# Changing a nanobody against a glutathione S-transferase domain protein

The target, a glutathione S-transferase domain protein from Actinomycetes: MIFHLAFVADWDAAQAPGEYTVSTRGASLADVGFIHCSTAEQWRGVRERFYADVLAADLVLLSIDPTGLDVRHEPPAPGAEELFPHLYGPLPVSAVTGTAPVE

The starting nanobody binder, numbered sequentially along the chain: QVQLQESGGGLVQAGGSLRLSCAASGNTDKIHPVGWYRQAPGKEREFVAAILKSGITDYADSVKGRFTISRDNAKNTVYLQMNSLKPEDTAVYYCASNMYVYWGQGTQVTVSS

Folding the sequences together gives this model.
Amino acid sequence: MIFHLAFVADWDAAQAPGEYTVSTRGASLADVGFIHCSTAEQWRGVRERFYADVLAADLVLLSIDPTGLDVRHEPPAPGAEELFPHLYGPLPVSAVTGTAPVE
Amino acid sequence: QVQLQESGGGLVQAGGSLRLSCAASGNTDKIHPVGWYRQAPGKEREFVAAILKSGITDYADSVKGRFTISRDNAKNTVYLQMNSLKPEDTAVYYCASNMYVYWGQGTQVTVSS
């Protein structure tokens, strides 16, 4: 199980096409080449450091079943040791097994 | 696409100050958050400071009270003011935006004792 912090507006927009294509705040799958995800232990730190100025009501935590998805655990930058799950490809809405409020 | 360019690195004596700049070009309306990271030889790249779209800032404990991150939106530039520099601050300093997505090439800071 891997996790992704999504803006509610982006998650809502994913429903009709059936896939979600936002990687990070302000960057798309097309910009980056993968969707940046988190483990259960990582997503709160990401929220606190990079989303502190976003209202909790504007975010949703996606729980993702990685089965059948191209997920690679990679450092976020050269020389970093911490690994993050990177999803290479669009996130099918059907792979999201749950949503939870953030905060 | 966003491009980031660091400048302002150099050699400075311990106790001195430097100001680093991170100039952004391209689609700059979407470059938040922006952060500074550093990597010393043989060590992992570590967080130094970040500034969010709102202006909220965060610092690594090792630099709190000595370093200040700020932003000039008119110039699309983020600054790192580094005061009371120590030899332990010697590293290549990188700016990054959008949570590790866009990176500059780095600028060397060397603090002599």

All structures and binding outcomes here are computed predictions, not measurements.

## Trial 1: L to F at position 52, D to E at position 58, N to Q at position 98

Is predicted binding lower or higher after these changes? Much lower, so the starting design remains the parent.

In the parent's CDR2, L52 rests against target F50, A52 and D53, and D58 forms a salt bridge with target R49. In CDR3, N98 hydrogen-bonds with target T24 and R25. All three replacements are larger and may disturb a close fit, but the variant has no reliable pose and no single change can be blamed.

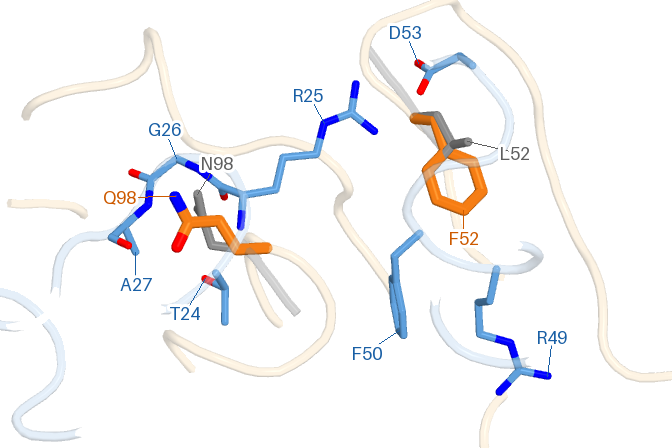
L to F at position 52 and N to Q at position 98, overlaid on the parent's pose near target R25 and F50, with old side chains gray, new ones orange and target residues blue. Here and below, any dashes link polar atoms that lie close in one sampled model; the text counts only contacts that most of the models share.

## Trial 2: V to P at position 101

Would this change help or hurt the modelled interaction? It hurts badly, and the parent stays.

V101, in CDR3, lies against target T24, A27 and V32. With proline, the binder cannot be placed confidently. Proline restricts the backbone and removes its NH group, which may distort the loop.

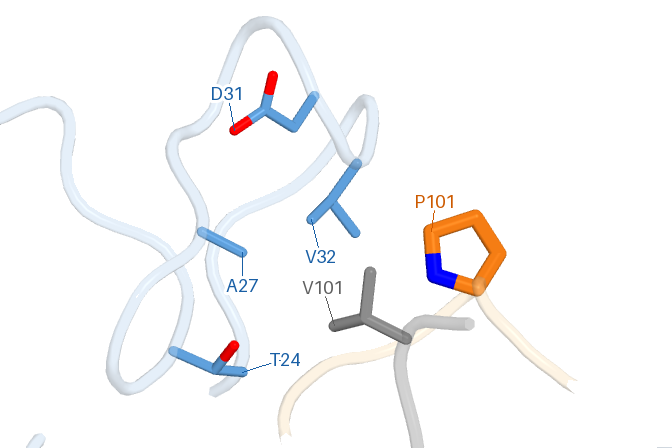
V to P at position 101, overlaid on the parent's pose beside target T24, A27 and V32.

## Trial 3: K to F at position 30, P to D at position 33, M to Q at position 99

Would I regret ordering this variant? No, predicted binding improves, and it becomes the parent.

In CDR1, K30 only grazes target G26, whereas F30 lies against target A27 and D31. D33 keeps the proline's contact with target F50 but not with R25, which binder H32 now touches. In CDR3, Q99 retains the methionine's packing on target T24, F50 and Y51, loses V46, and adds hydrogen bonds to H36 and Y51.

Glutamine offers methionine's reach with a polar tip, which plausibly suits this partly polar site. Still, the gain belongs to the three changes together.

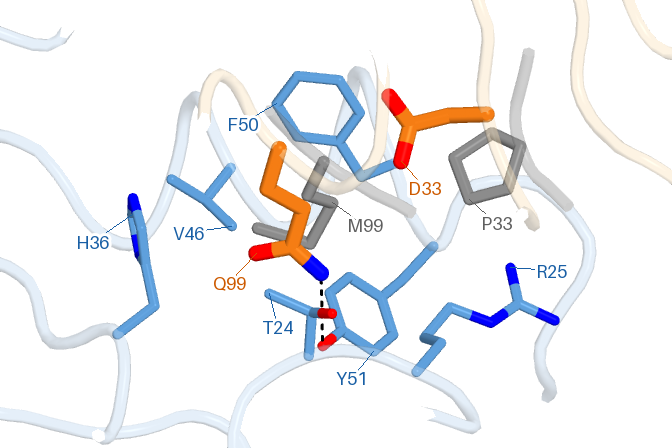
M to Q at position 99 and P to D at position 33, with target T24, R25, H36, F50 and Y51.

## Trial 4: S to A at position 54, I to V at position 56, Y to R at position 102

Are these changes harmful or helpful? Very harmful, by prediction, so none is kept.

In the parent, S54 hydrogen-bonds to target D53, I56 covers target A52 and D53, and Y102 in CDR3 bonds to the backbone of target D31. Alanine lacks the hydroxyl, valine is shorter, and arginine replaces a ring with a flexible, charged chain. Any of these could matter, and no dependable pose emerges to help tell them apart.

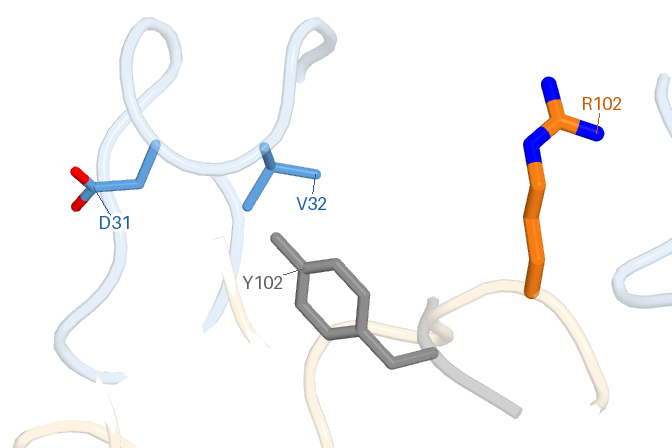
Y to R at position 102, overlaid on the parent's pose near target D31 and V32.

## Trial 5: L to M at position 52, S to N at position 54, I to L at position 56

Do these changes impair binding? Yes, predicted binding is weaker, and the parent is retained.

M52 touches target F50 and D53, where this parent's leucine touches only F50, and L56 keeps the isoleucine's contacts. N54 still meets target D53 but lacks the serine's hydrogen bond. Farther away, binder F30 moves from target A27 and D31 to G26. The missing bond is one possible cause, though this trial cannot isolate it.

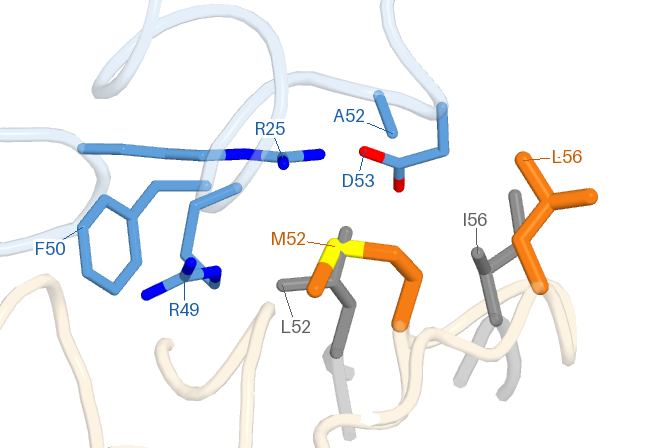
L to M at position 52 and I to L at position 56, beside target F50, A52 and D53.

## Trial 6: H to Y at position 32

Does this change damage binding to the target? It doesn't; predicted binding improves, and the tyrosine is carried into the new parent.

H32, in CDR1, packs against target R25 and hydrogen-bonds to its backbone. Y32 gives up that bond but spans both R25 and G26. Glycine has no side chain, so the larger ring can probably settle close to the target loop, and that coverage seems to outweigh the bond.

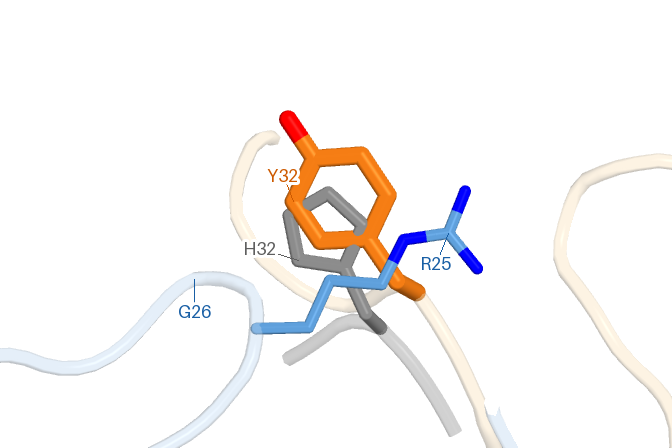
H to Y at position 32, next to target R25 and G26.

## Trial 7: L to N at position 52

Is predicted binding lower or higher with asparagine here? Far lower, and leucine stays.

In the current parent, L52 contacts target F50, A52 and D53. N52 trades all three for a hydrogen bond to the backbone of target R49. The pose shifts, and framework R45 loses its bond to target P78. A polar amide is probably a poor substitute against phenylalanine and alanine side chains, despite its similar size.

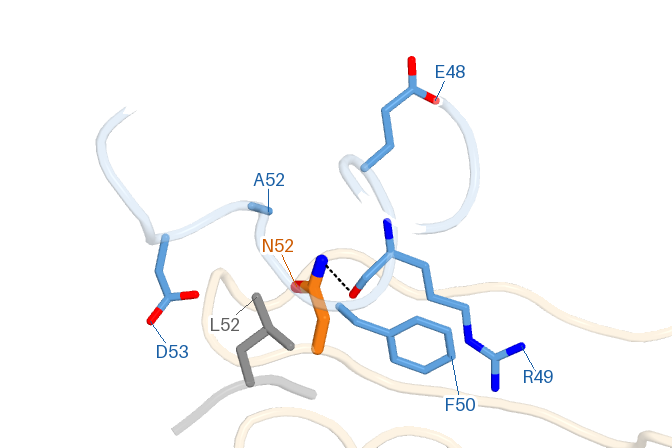
L to N at position 52, among target R49, F50, A52 and D53.

## Trial 8: F to W at position 30, S to Y at position 54, D to P at position 58

Would these changes help or hurt? They hurt the predicted interaction severely and are dropped.

The parent's F30 rests on target G26, S54 bonds to target D53, and D58 pairs with target R49. The variant adds bulk at the first two sites and removes the charge needed for the salt bridge. Its placement is too uncertain to show which matters most.

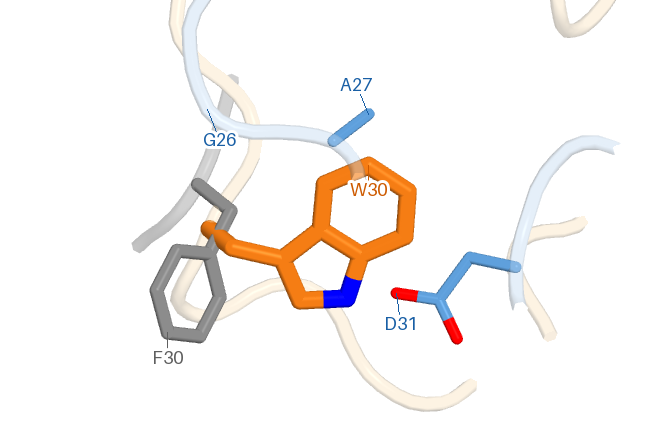
F to W at position 30, near target G26, A27 and D31.

## Trial 9: Y to W at position 32

Is tryptophan here something I'd regret ordering? Probably; predicted binding gets worse, so tyrosine stays.

W32 keeps the tyrosine's contact with target R25 but loses G26. The salt bridge from binder D58 to target R49 also disappears. With histidine and tryptophan both behind tyrosine, the site appears to favor a particular ring shape over sheer size.

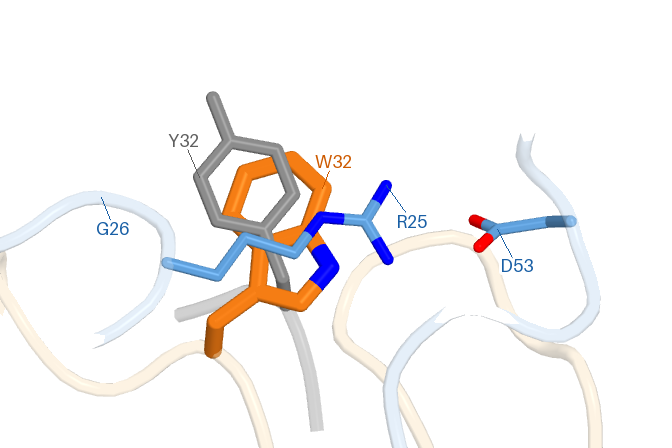
Y to W at position 32, with target R25, G26 and D53.

## Trial 10: L to Y at position 52

Is this change harmful or helpful? Strongly harmful in the model, and the parent stands.

Y52 keeps the leucine's contact with target F50, and adds packing and a hydrogen bond with R49, but leaves A52 and D53. Elsewhere, binder S54 loses its bond to target D53, Y100 its contact with target F84, and W103 its bond to target P76. The ring may be too large to fit without unsettling other contacts.

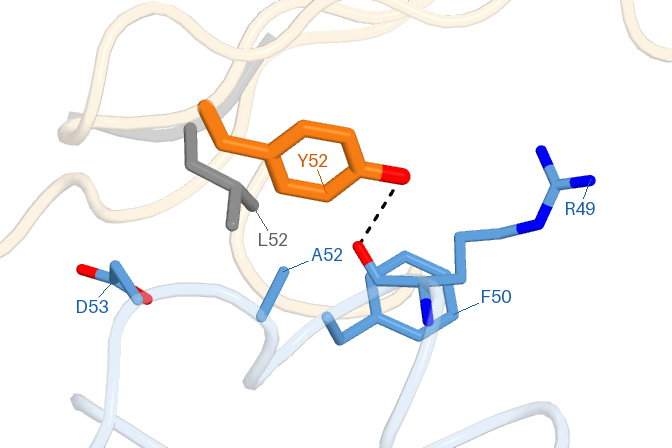
L to Y at position 52, beside target R49, F50, A52 and D53.

## Trial 11: V to L at position 101

Does leucine here impair binding? Yes, predicted binding is impaired, and valine is kept.

V101 touches target T24 and V32 in this parent. L101 keeps both and also reaches target F34, so the contacts do not explain the decline. The compact valine may simply fit with less strain.

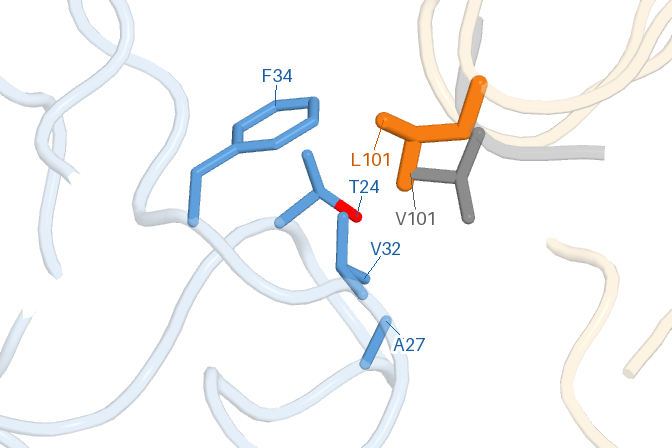
V to L at position 101, near target T24, V32 and F34.

## Trial 12: F to Y at position 30, Y to E at position 32, N to F at position 98

Do these changes damage binding? They do; predicted binding suffers greatly, and the parent is unchanged.

All three parent residues meet one target loop: F30 at G26, Y32 at R25 and G26, and N98 through hydrogen bonds to T24 and R25. The variant adds a hydroxyl, swaps a ring for a charge, and replaces an amide with a bulky nonpolar group. It yields no trustworthy pose, and the effects cannot be separated.

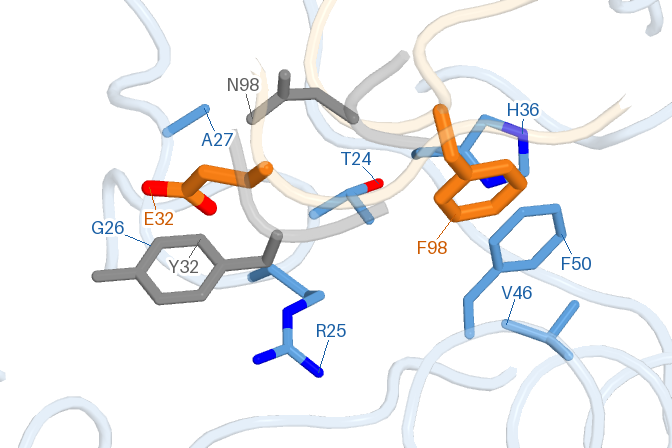
N to F at position 98 and Y to E at position 32, by target T24, R25 and G26.

## Trial 13: V to D at position 101

Is predicted binding lower or higher with aspartate here? Much lower, so it is discarded.

D101 still touches target V32 and gains a hydrogen bond to target H36, but loses the valine's contact with T24. One bond probably cannot repay the cost of drawing a charged group out of water and placing it against a nonpolar side chain.

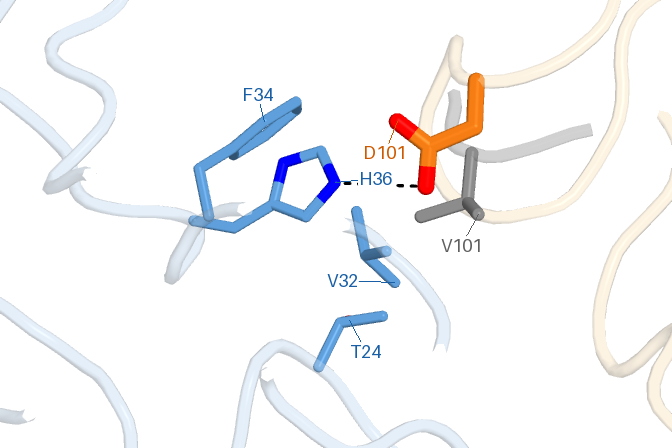
V to D at position 101, with target T24, V32 and H36.

## Trial 14: N to E at position 98

Would glutamate here help or hurt? It is predicted to hurt a great deal, and asparagine remains.

N98 bonds to target T24 through its own backbone and to the backbone of target R25 through its side chain. E98 loses both bonds and only brushes those residues, with no salt bridge to R25. It is longer and cannot donate a side-chain hydrogen bond, so the site probably needs the short amide.

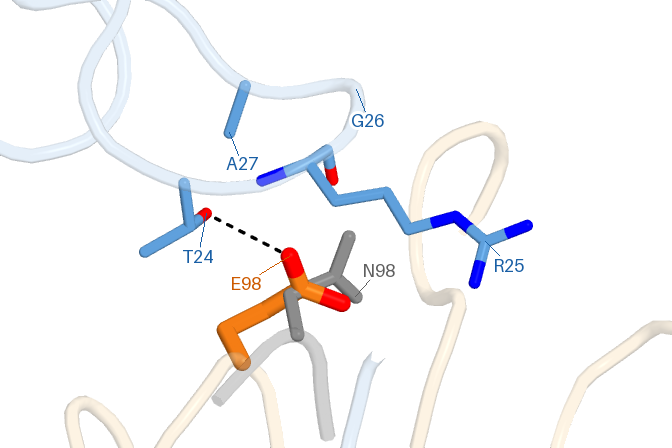
N to E at position 98, facing target T24, R25 and G26.

## Trial 15: L to I at position 52

Would I regret ordering this variant? Probably; predicted binding gets much worse, and the parent holds.

I52 keeps the leucine's contacts with target F50 and D53 but loses A52, as asparagine and tyrosine did. That seems a small loss for so large a drop. Isoleucine branches closer to the backbone, which suggests that shape matters here as well as hydrophobicity.

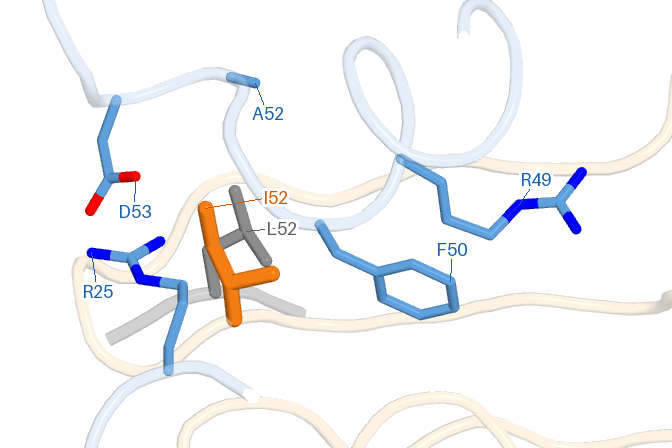
L to I at position 52, against target F50, A52 and D53.

## Trial 16: D to A at position 33

Is alanine here harmful or helpful? Very harmful, according to the prediction, so aspartate stays.

D33 packs against target F50, which A33 hardly reaches, and binder S54 loses its bond to target D53. Aspartate makes no salt bridge here, so it may serve by filling space or supporting the neighboring loop. This favors it over alanine without showing that it beats the original proline.

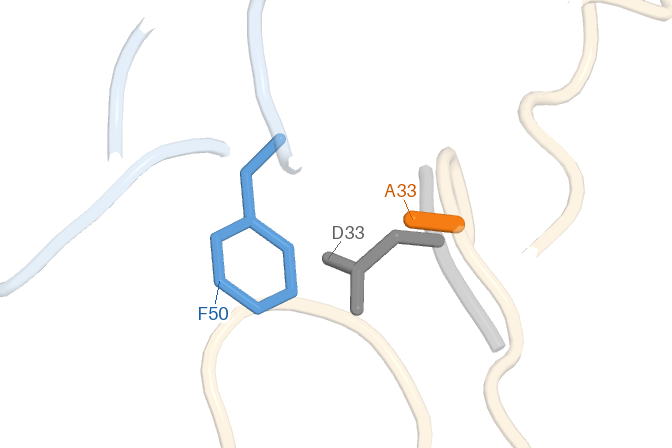
D to A at position 33, beside target F50.

## Trial 17: Y to E at position 32, S to F at position 54, V to I at position 101

Do these changes impair binding? Yes, the model shows a large loss, and none is carried forward.

E32 forms a salt bridge with target R25 but gives up the tyrosine's contact with G26. F54 loses the serine's hydrogen bond and scarcely meets target D53. I101 keeps target V32 and exchanges T24 for F34 and H36. The blame cannot be divided, but the new salt bridge does not rescue the combination.

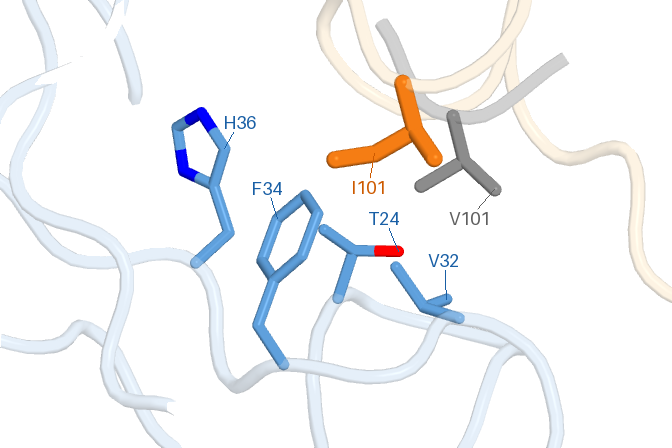
V to I at position 101, among target T24, V32, F34 and H36.

## The final design

The best design is the one from trial 6: QVQLQESGGGLVQAGGSLRLSCAASGNTDFIYDVGWYRQAPGKEREFVAAILKSGITDYADSVKGRFTISRDNAKNTVYLQMNSLKPEDTAVYYCASNQYVYWGQGTQVTVSS

It carries K to F at position 30, H to Y at position 32, P to D at position 33 and M to Q at position 99. Its interface is modelled confidently, and its predicted binding is far better than the starting design's.

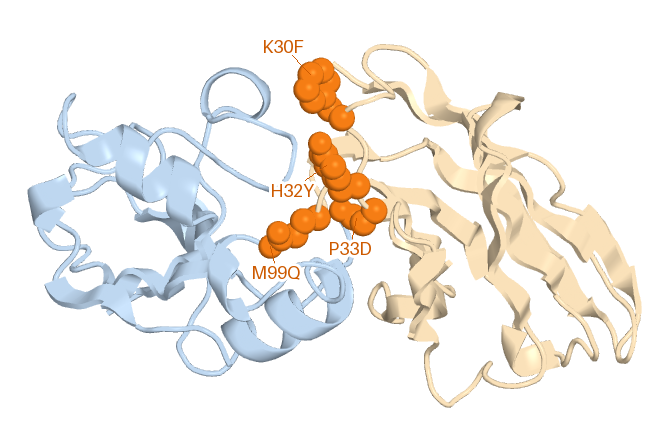
The final complex, with the target pale blue, the binder pale orange and the changed side chains as orange spheres.

## What this target wants from a binder

Along the target's T24 to G26 loop, the predictions favor a tyrosine ring at binder position 32, a short amide at 98 and a compact valine at 101, which also meets target V32. F30 and Q99 belong to the favored design, though neither is tested alone.

Around target F50, they favor leucine at binder position 52 and aspartate over alanine at 33, with binder Q99 and Y100 also packing there. Binder S54 and I56 meet target D53, and D58 pairs with target R49. These are sensible to keep, although they are changed only in groups. Framework E44, R45, F47 and W103 add further contacts, mainly with the target's P76 to E81 loop, and are untested.

The predictions disfavor asparagine, tyrosine or isoleucine at binder position 52, proline, aspartate or leucine at 101, tryptophan at 32 and glutamate at 98. Overall, they favor side chains that fit closely while preserving neighboring contacts, and a new hydrogen bond does not reliably make up for lost packing.